Side-chain changes in an antibody Fv modelled against a bacterial HIT domain protein

Target, a bacterial HIT domain-containing protein: MTCIFCQILARELPGEILYEDEDLGVIRDVNPEAPVHLLIIPKRHFDSMNSLDEKTAQIAAKMFLAAKKMAEAHGIQSGYKVLINNGMGAGQQVRHLHMHLMGGWERRQGRR

Starting antibody Fv: VH: QVQLQQSGPELEKPGASVKISCKASGYTFTGYYINWVKQSHGKSLEWIGLIDPKNGATSYNQKFRGKATLTVDKSSSTAYMDLLSLTSEDSAVYFCAREDKTEHNFDYWGSGTPVTVSS VL: DIELTQSPAIMSASPGEKVTMTCSASSSVYAVHWYQQKSGTSPKRWIYDTSNLASGVPGRFSGSGSGNSYSLTISSVEAEDDATYYCQQSVFYPLTFGSGTKVEIK

Computed backbone of the complex, before any changes:
């Protein structure tokens, strides 16, 4: 499997998996853009949202619930962003559907 | 059995446009990406972009945005690349290649289309 | 963009020799693919996902590596191995190729 996220979630590459269930895993972004920056990643490979269909779309609901859970676990429940860069033209660099969970700016107080 | 047959050599003047075709056979056309690759002088390979024939979605190398446009015709199982505003730097052999949507390697390549831009 | 640097650019070998060529990435890519191209022909998939031989590829070929360093080895070259070998990464956009290693068989 050429995909880095598939390999990490299959334990073929090293990576700290912060949360995992039957359908998805959560890891830290190695180039964080926020004090808390996590990636919520389906275990099943989808290149992007364009690969979803009616049979597989419920993974999106699970990703949203995982984002809520992880925001609480990391103390950012009062304010966080979720973002999917869908397609290369929108800044997607890794060819596997993933959701960015970002927050924690308020905890630093002075970053404006 | 899988084949990607490309259109023949092109000789064009600077400023012209050319449309290269890549006809797929022996597999389900919408099941794989079609990539386009430029090879200059039998040396370096440059990725131009890809298209998903299922829905027409494209990804372009930024270097080729505005130069190349990728399209497909599902009814004829044919992918196309338009090259615009040709210059001598566009003289190369252009390949199409099939890519598995999950393994992301190019398992079959087209025959190549030489494009020569005269001065 | 991830730059792939192949070394050497050109090598010469006699039949029966072991040859190894390298593909170095400017940042970790986690897997590479290798394509063989003979003069005047299209590239062919040769090794994919770092170490898997494509169908019909002789067992004398092998691929290895991880992170930012990968190699293709031919354990005992034959005349038919005279070609240029390109590595590729397709993990990150944009997809990129190495500059190639030309193998000349004496």
């Amino acid at each position: 499997m050429t995909c880095i996220f598939c390999q990490i979630l299959a334990r073929e590459l090293p990576g700290e998996i912060l949360y995992e269930d039957e359908d998805l895993g959560v890891i830290r972004d190695v180039n964080p853009e926020a004090p808390v920056h996590l990636l919520i990643i389906p275990k099943r490979h989808f290149d992007s949202m364009n690969s979803l269909d009616e049979k597989t779309a419920q993974i999106a609901a699970k990703m949203f619930l995982a984002a809520k859970k992880m925001a609480e676990a990391h103390g950012i429940q009062s304010g966080y962003k979720v973002l999917i860069n869908n397609g290369m033209g929108a800044g997607q660099q890794v060819r596997h559907l993933h959701m960015h969970l970002m927050g924690g700016w308020e905890r630093r107080q002075g970053r404006r | 059995q899988v084949q990607l047959q490309q259109s023949g050599p092109e000789l064009e003047k600077p400023g012209a446009s050319v449309k290269i075709s890549c006809k797929a056979s022996g597999y389900t056309f919408t099941g794989y990406y079609i990539n386009w690759v430029k090879q200059s002088h039998g040396k370096s390979l440059e990725w131009i972009g890809l298209i998903d024939p299922k829905n027409g979605a494209t990804s372009y190398n930024q270097k080729f945005r505005g130069k190349a446009t990728l399209t497909v015709d599902k009814s004829s199982s044919t992918a196309y690349m338009d090259l615009l505003s040709l210059t001598s730097e566009d003289s190369a052999v252009y390949f199409c290649a099939r890519e598995d949507k999950t393994e992301h390697n190019f398992d079959y390549w087209g025959s190549g289309t030489p494009v020569t831009v005269s001065s | 963009d991830i730059e792939l640097t192949q070394s050497p650019a050109i090598m010469s070998a006699s039949p029966g020799e072991k040859v190894t060529m390298t593909c170095s990435a400017s940042s970790s890519v986690y897997a590479v693919h290798w394509y063989q191209q003979k003069s005047g022909t299209s590239p062919k998939r040769w090794i994919y996902d770092t170490s898997n031989l494509a169908s019909g590829v002789p067992g004398r070929f092998s691929g290895s590596g991880s992170g930012n360093s990968y190699s293709l080895t031919i354990s005992s070259v034959e005349a038919e191995d005279d070609a240029t070998y390109y590595c590729q990464q397709s993990v990150f956009y944009p997809l990129t190729f190495g500059s190639g290693t030309k193998v000349e068989i004496k």

Residues are numbered sequentially along each chain. The site on the target includes the N-terminal stretch from Met1 to Leu13, the loop residues His45 and Asp47, and a segment running from Gly87 to Arg95. All structures are computed, and every statement about binding is a prediction drawn from a modelled interface, not a measurement. Each variant is made from the best design so far and compared with it.

With heavy Y33K and light A31V in place, the binder is predicted to fall far short of the starting design. Heavy Tyr33, in CDR-H1, hydrogen bonds to and lies against target Asp47, while light Ala31, in CDR-L1, touches target Thr2. Lysine could in principle pair with an aspartate, but the variant yields no reliable model of the complex. The two changes cannot be judged separately, and neither is kept.

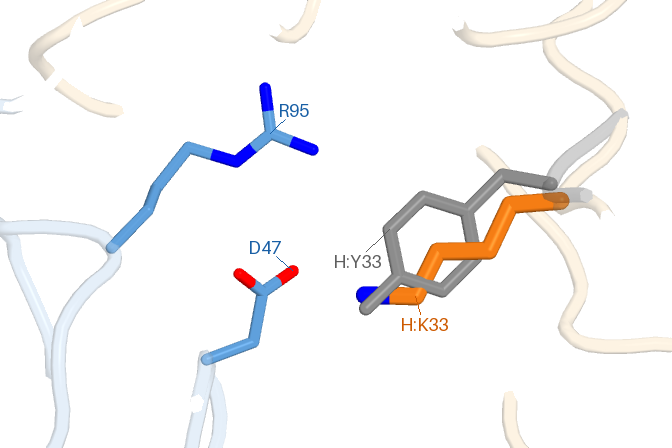
Heavy Y33K laid onto the earlier design's pose near target Asp47 and Arg95, with the old side chain gray, the new one orange and target residues blue. Each close-up shows one of several predicted models, with close polar atoms joined by dashes; the discussion ignores those that don't recur across predictions.

As far as binding the target goes, heavy Y33R with heavy L50I is predicted to be severely detrimental. Arginine replaces the ring that meets target Asp47, and heavy Leu50, in CDR-H2, only grazes target Arg95. Again no dependable pose emerges. A positive charge so near target Arg95 may be unwelcome, though the isoleucine could also contribute. Both are dropped.

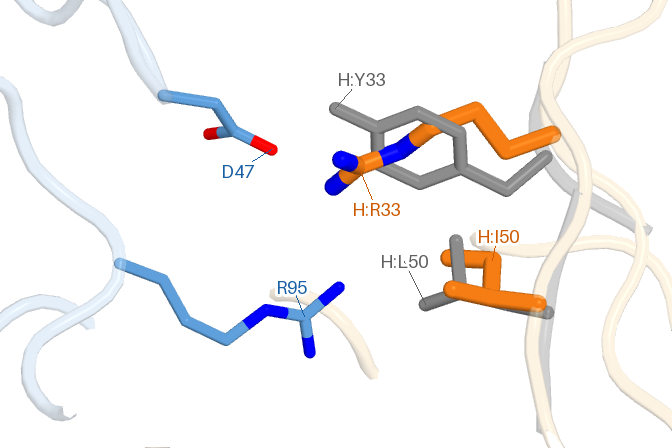
Heavy Y33R and L50I laid onto the earlier design's pose, with target Asp47 and Arg95.

What light Y93M does to predicted binding is weaken it greatly. Light Tyr93, in CDR-L3, rests against target Met88, Gln93 and Arg95, hydrogen bonds to the arginine, and pairs backbone to backbone with the glutamine. Methionine lacks the ring and hydroxyl, but the variant's placement is too uncertain to show what goes wrong. Tyrosine stays.

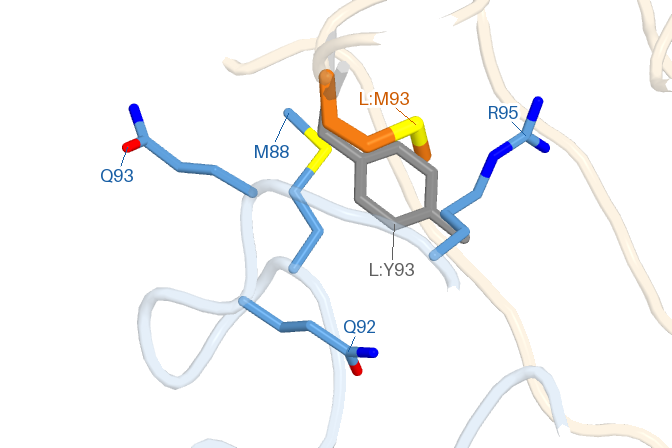
Light Y93M with target Met88, Gln92, Gln93 and Arg95.

The next variant carries light Y30F, and the predicted verdict is neutral. In CDR-L1, phenylalanine covers target Ile4 and Leu13 just as tyrosine does, so the hydroxyl seems to add little on this nonpolar patch. The change is not adopted.

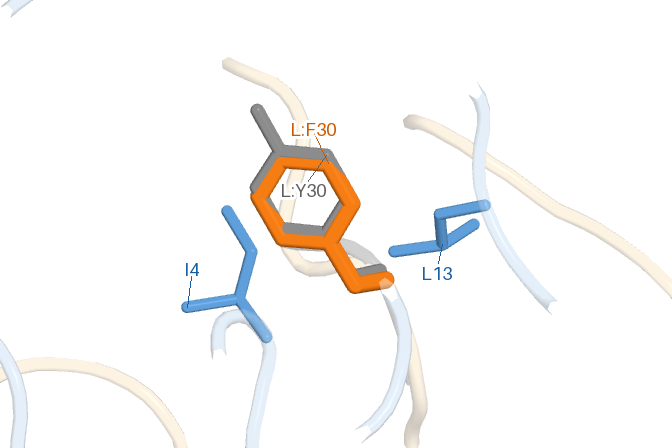
Light Y30F with target Ile4 and Leu13.

With heavy Y33N, predicted binding weakens sharply. Asparagine can donate a hydrogen bond, but it is much shorter than tyrosine, and the complex cannot be modelled with confidence. This lone change suggests that the ring's reach and packing against target Asp47 matter, which would also fit the lysine and arginine variants. The starting design remains the best so far.

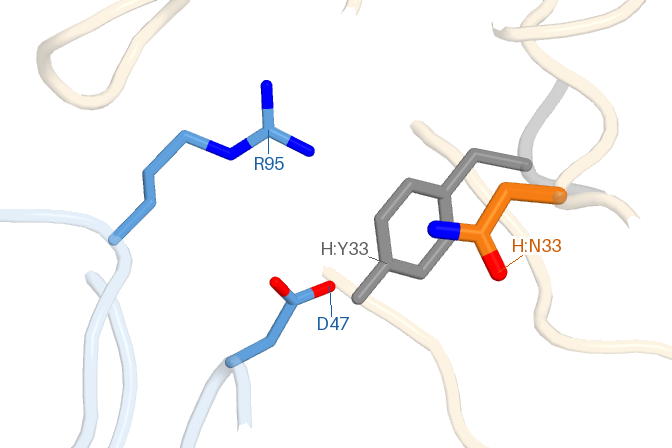
Heavy Y33N with target Asp47 and Arg95.

The complex between the target and the heavy S59D variant is predicted to be tighter than that of the starting design. Heavy Ser59, in CDR-H2, simply lies against target Met88. Aspartate keeps that contact and adds a hydrogen bond to the methionine's backbone. A carboxylate is a good acceptor for an exposed backbone amide, which plausibly explains the gain. The change is carried forward.

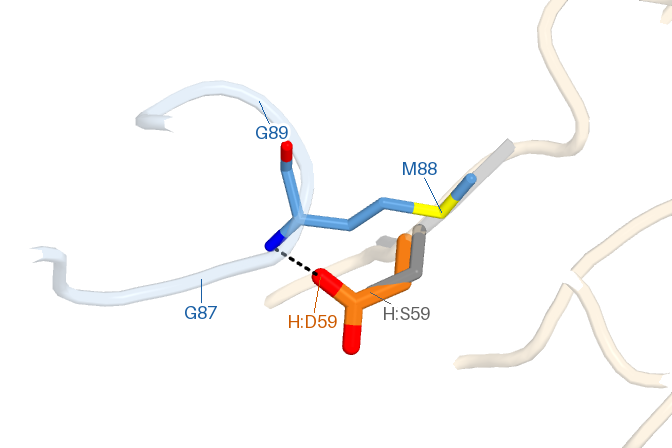
Heavy S59D with target Gly87, Met88 and Gly89.

With heavy L50E and light Y30L in place, the binder is expected to do far worse than the best design so far. Glutamate near target Arg95 and leucine beside target Ile4 and Leu13 both look chemically reasonable, yet no credible pose results. Burying a charge at heavy position 50 may be costly, but neither change is isolated, and both are discarded.

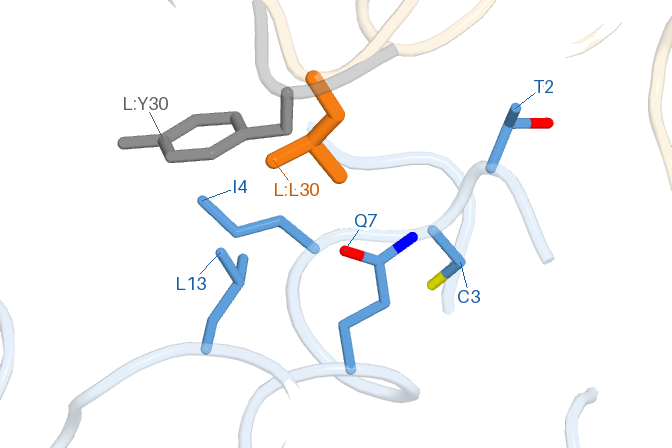
Light Y30L with target Thr2, Cys3, Ile4, Gln7 and Leu13.

For binding, light Y93V is predicted to be highly detrimental, and it is set aside. The modelled complex loses its definition. A short, branched valine probably cannot span target Met88, Gln93 and Arg95 as tyrosine does.

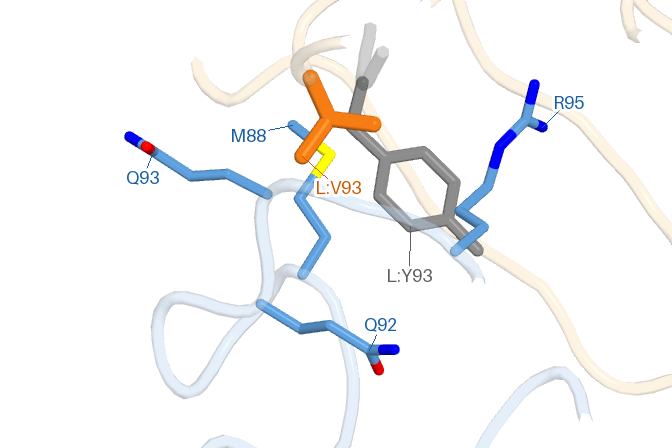
Light Y93V with target Met88, Gln92, Gln93 and Arg95.

The predicted effect of heavy H104N is to weaken binding. Heavy His104, in CDR-H3, hydrogen bonds to target Asp47 and presses against target Thr2 and Arg95. Asparagine bonds to both Asp47 and His45 of the target but gives up that packing. Elsewhere, light Val91 gains a backbone bond with target Arg95, and light Tyr93 reaches target Gln92. These additions apparently do not repay the loss of the ring, so histidine is retained.

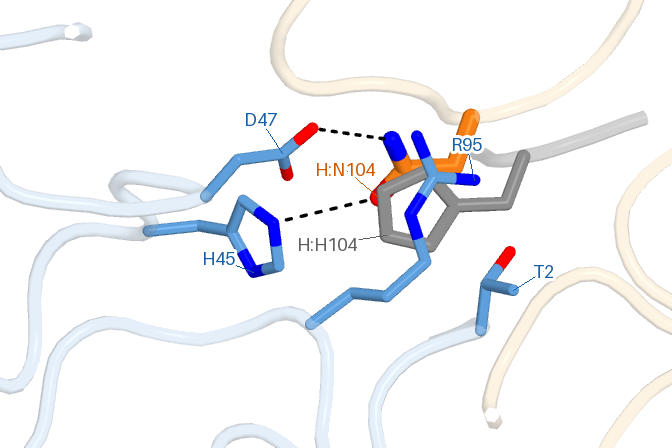
Heavy H104N with target Thr2, His45, Asp47 and Arg95.

Light Y30T comes next, and the predicted verdict is a gain. Where tyrosine covers target Ile4 and Leu13, threonine contacts Ile4 and Gln7 and hydrogen bonds to the backbone of target Thr2. Light Asp49, in CDR-L2, also gains a bond to that threonine. A short side chain with both a methyl and a hydroxyl seems to suit a spot where nonpolar surface adjoins exposed backbone. The change joins heavy S59D in the best design so far.

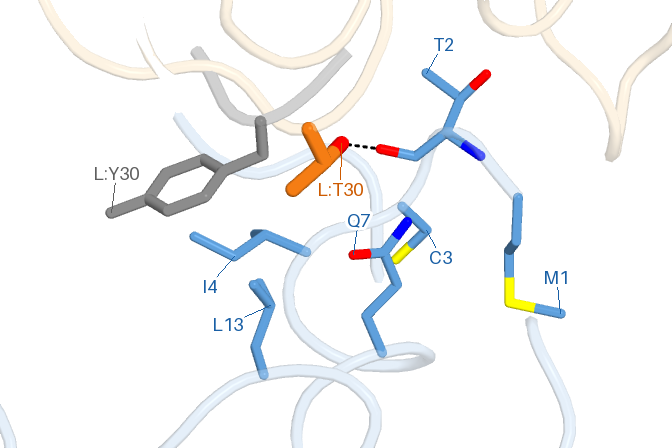
Light Y30T with target Met1, Thr2, Cys3, Ile4, Gln7 and Leu13.

With heavy K101N, modelled binding drops steeply. Heavy Lys101, in CDR-H3, only brushes target His45 and Asp47, and asparagine makes no consistent contact. The larger differences lie elsewhere: heavy His104 loses its bond to target Asp47 and its contact with Arg95, and light Asp49 loses its bond to target Thr2, although heavy Glu103 gains contacts with target Met1 and Thr2. The lysine may help position the loop or complement the nearby acidic residue, and it is kept.

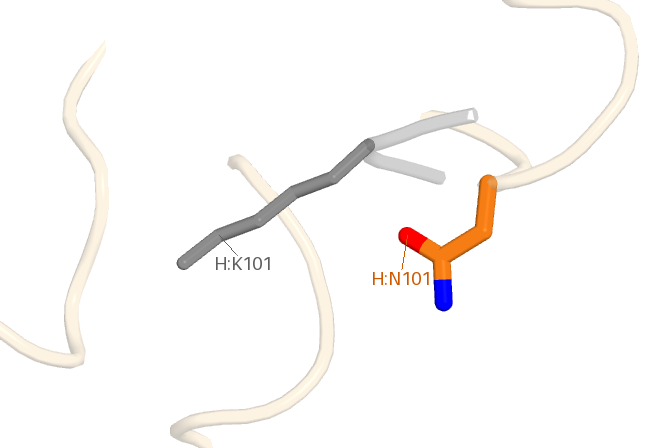
Heavy K101N, with no target residue close enough to be drawn.

The variant combining light S90Q and Y93E is predicted to bind far less tightly than the best design so far. Both residues sit in CDR-L3, where the backbone of light Ser90 and the side chain of light Tyr93 hydrogen bond to target Arg95. Glutamate might attract the arginine but is a poor partner for target Met88, and glutamine may crowd the loop. Without a trustworthy pose the cause remains open, and neither change is kept.

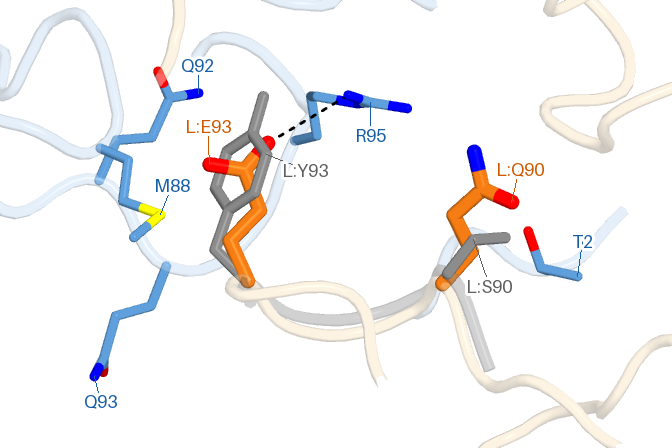
Light Y93E and S90Q with target Thr2, Met88, Gln92, Gln93 and Arg95.

With heavy H104D and light T30Y in place, the binder appears in the prediction to underperform by a wide margin, and no convincing complex forms. The reversion removes the hydroxyl that bonds to the backbone of target Thr2, but earlier designs tolerate that tyrosine. Suspicion therefore falls more on the aspartate, which puts a negative charge where histidine bonds to target Asp47. The pair is rejected.

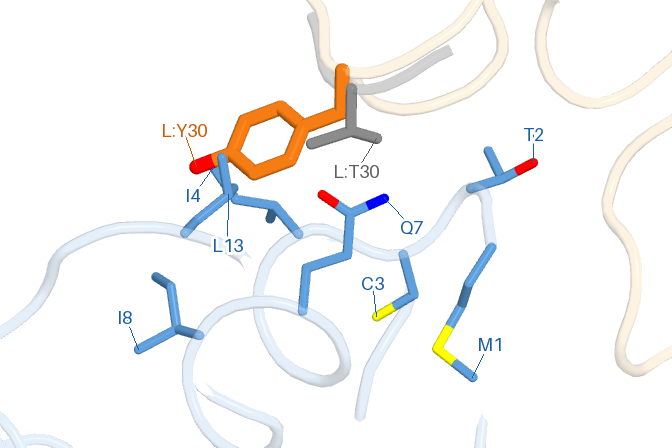
Light T30Y laid onto the earlier design's pose, with target residues including Thr2, Ile4, Gln7 and Leu13.

As far as binding goes, light Y93M together with light L95I is predicted to be beneficial. Methionine preserves the packing against target Met88, Gln93 and Arg95 and the backbone pairing with Gln93. However, the hydrogen bonds to target Arg95 from light positions 93 and 90 disappear, and isoleucine, also in CDR-L3, only skims the arginine that leucine rests against. The contacts do not explain the gain. Since Y93M alone fares badly in the starting design, its effect seems to depend on context, whether light L95I or the changes adopted earlier. Both are carried forward.

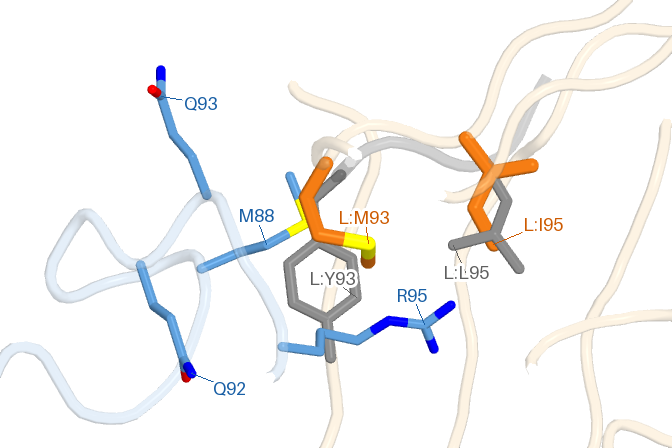
Light Y93M and L95I with target Met88, Gln92, Gln93 and Arg95.

What heavy E99I and light T30E do to predicted binding is weaken it drastically, leaving no well-defined pose. Isoleucine cannot form the salt bridge that heavy Glu99, in CDR-H3, makes with target Arg95. Glutamate removes the light chain hydroxyl that bonds to target Thr2 and brings a charge beside target Ile4 and Leu13. Either could be responsible, and both are dropped.

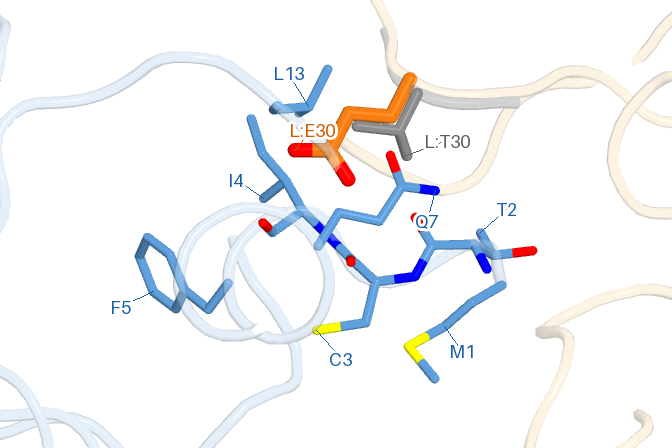
Light T30E laid onto the earlier design's pose, with target residues including Thr2, Ile4, Gln7 and Leu13.

For light S90T, the predicted verdict is neutral. In this design, serine and threonine alike make only marginal contact with target Thr2 and Arg95, so the extra methyl seems to have little to act on. Serine stays.

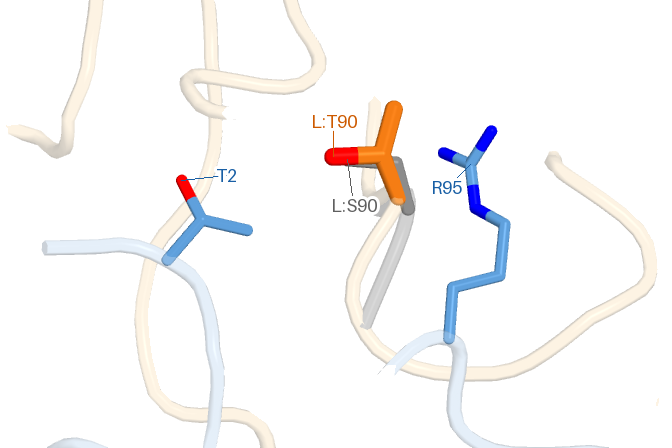
Light S90T with target Thr2 and Arg95.

With heavy H104P and light V91I, predicted binding weakens greatly, and the binder cannot be reliably placed. Proline cannot supply the histidine's hydrogen bond to target Asp47 and may distort CDR-H3. Isoleucine adds bulk where light Val91, in CDR-L3, already meets target Thr2 and Ile4. Their shares in the loss are unknown, and neither is kept.

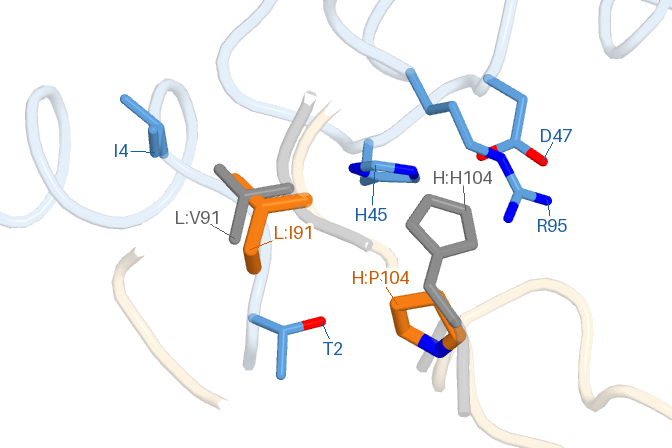
Light V91I and heavy H104P with target Thr2, Ile4, His45, Asp47 and Arg95.

The best design overall carries heavy S59D and light Y30T, Y93M and L95I. Its interface is modelled with confidence, and it is predicted to bind far better than the starting design.

Final sequence: VH: QVQLQQSGPELEKPGASVKISCKASGYTFTGYYINWVKQSHGKSLEWIGLIDPKNGATDYNQKFRGKATLTVDKSSSTAYMDLLSLTSEDSAVYFCAREDKTEHNFDYWGSGTPVTVSS VL: DIELTQSPAIMSASPGEKVTMTCSASSSVTAVHWYQQKSGTSPKRWIYDTSNLASGVPGRFSGSGSGNSYSLTISSVEAEDDATYYCQQSVFMPITFGSGTKVEIK

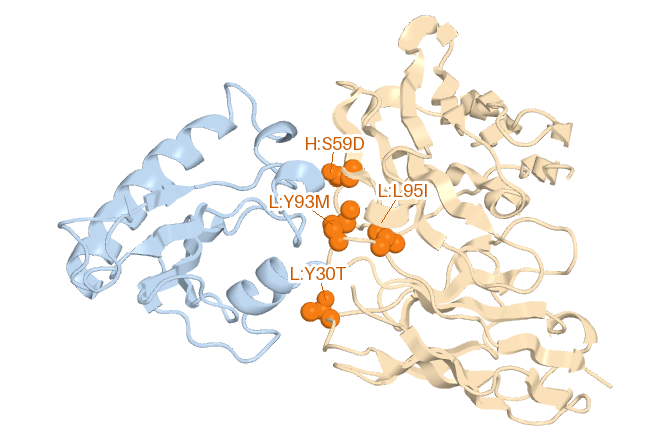
The whole final complex, with the target pale blue, the binder pale orange and the side chains that differ from the start as orange spheres.

The predictions favor a binder that meets target Asp47 and Arg95 with rings able both to pack and to hydrogen bond, here heavy Tyr33 and His104, and retains heavy Glu99 as the arginine's salt-bridge partner. Around target Met88, they favor nonpolar cover from heavy Trp47 in the framework and light Pro94, plus an acceptor for the backbone at heavy position 59. Light position 93 appears to need a large, mostly nonpolar side chain, either tyrosine or, in the final context, methionine. Near the target's N-terminus, threonine at light position 30 outperforms tyrosine, with light Asp49 and Val91 completing the contact.

The predictions argue against replacing either heavy chain ring with asparagine, shortening light position 93 to valine, or exchanging heavy Lys101 for asparagine, despite how little it touches the target. New charges at heavy positions 33, 50 and 104 and light positions 30 and 93 also warrant caution, although each is seen only alongside a second change.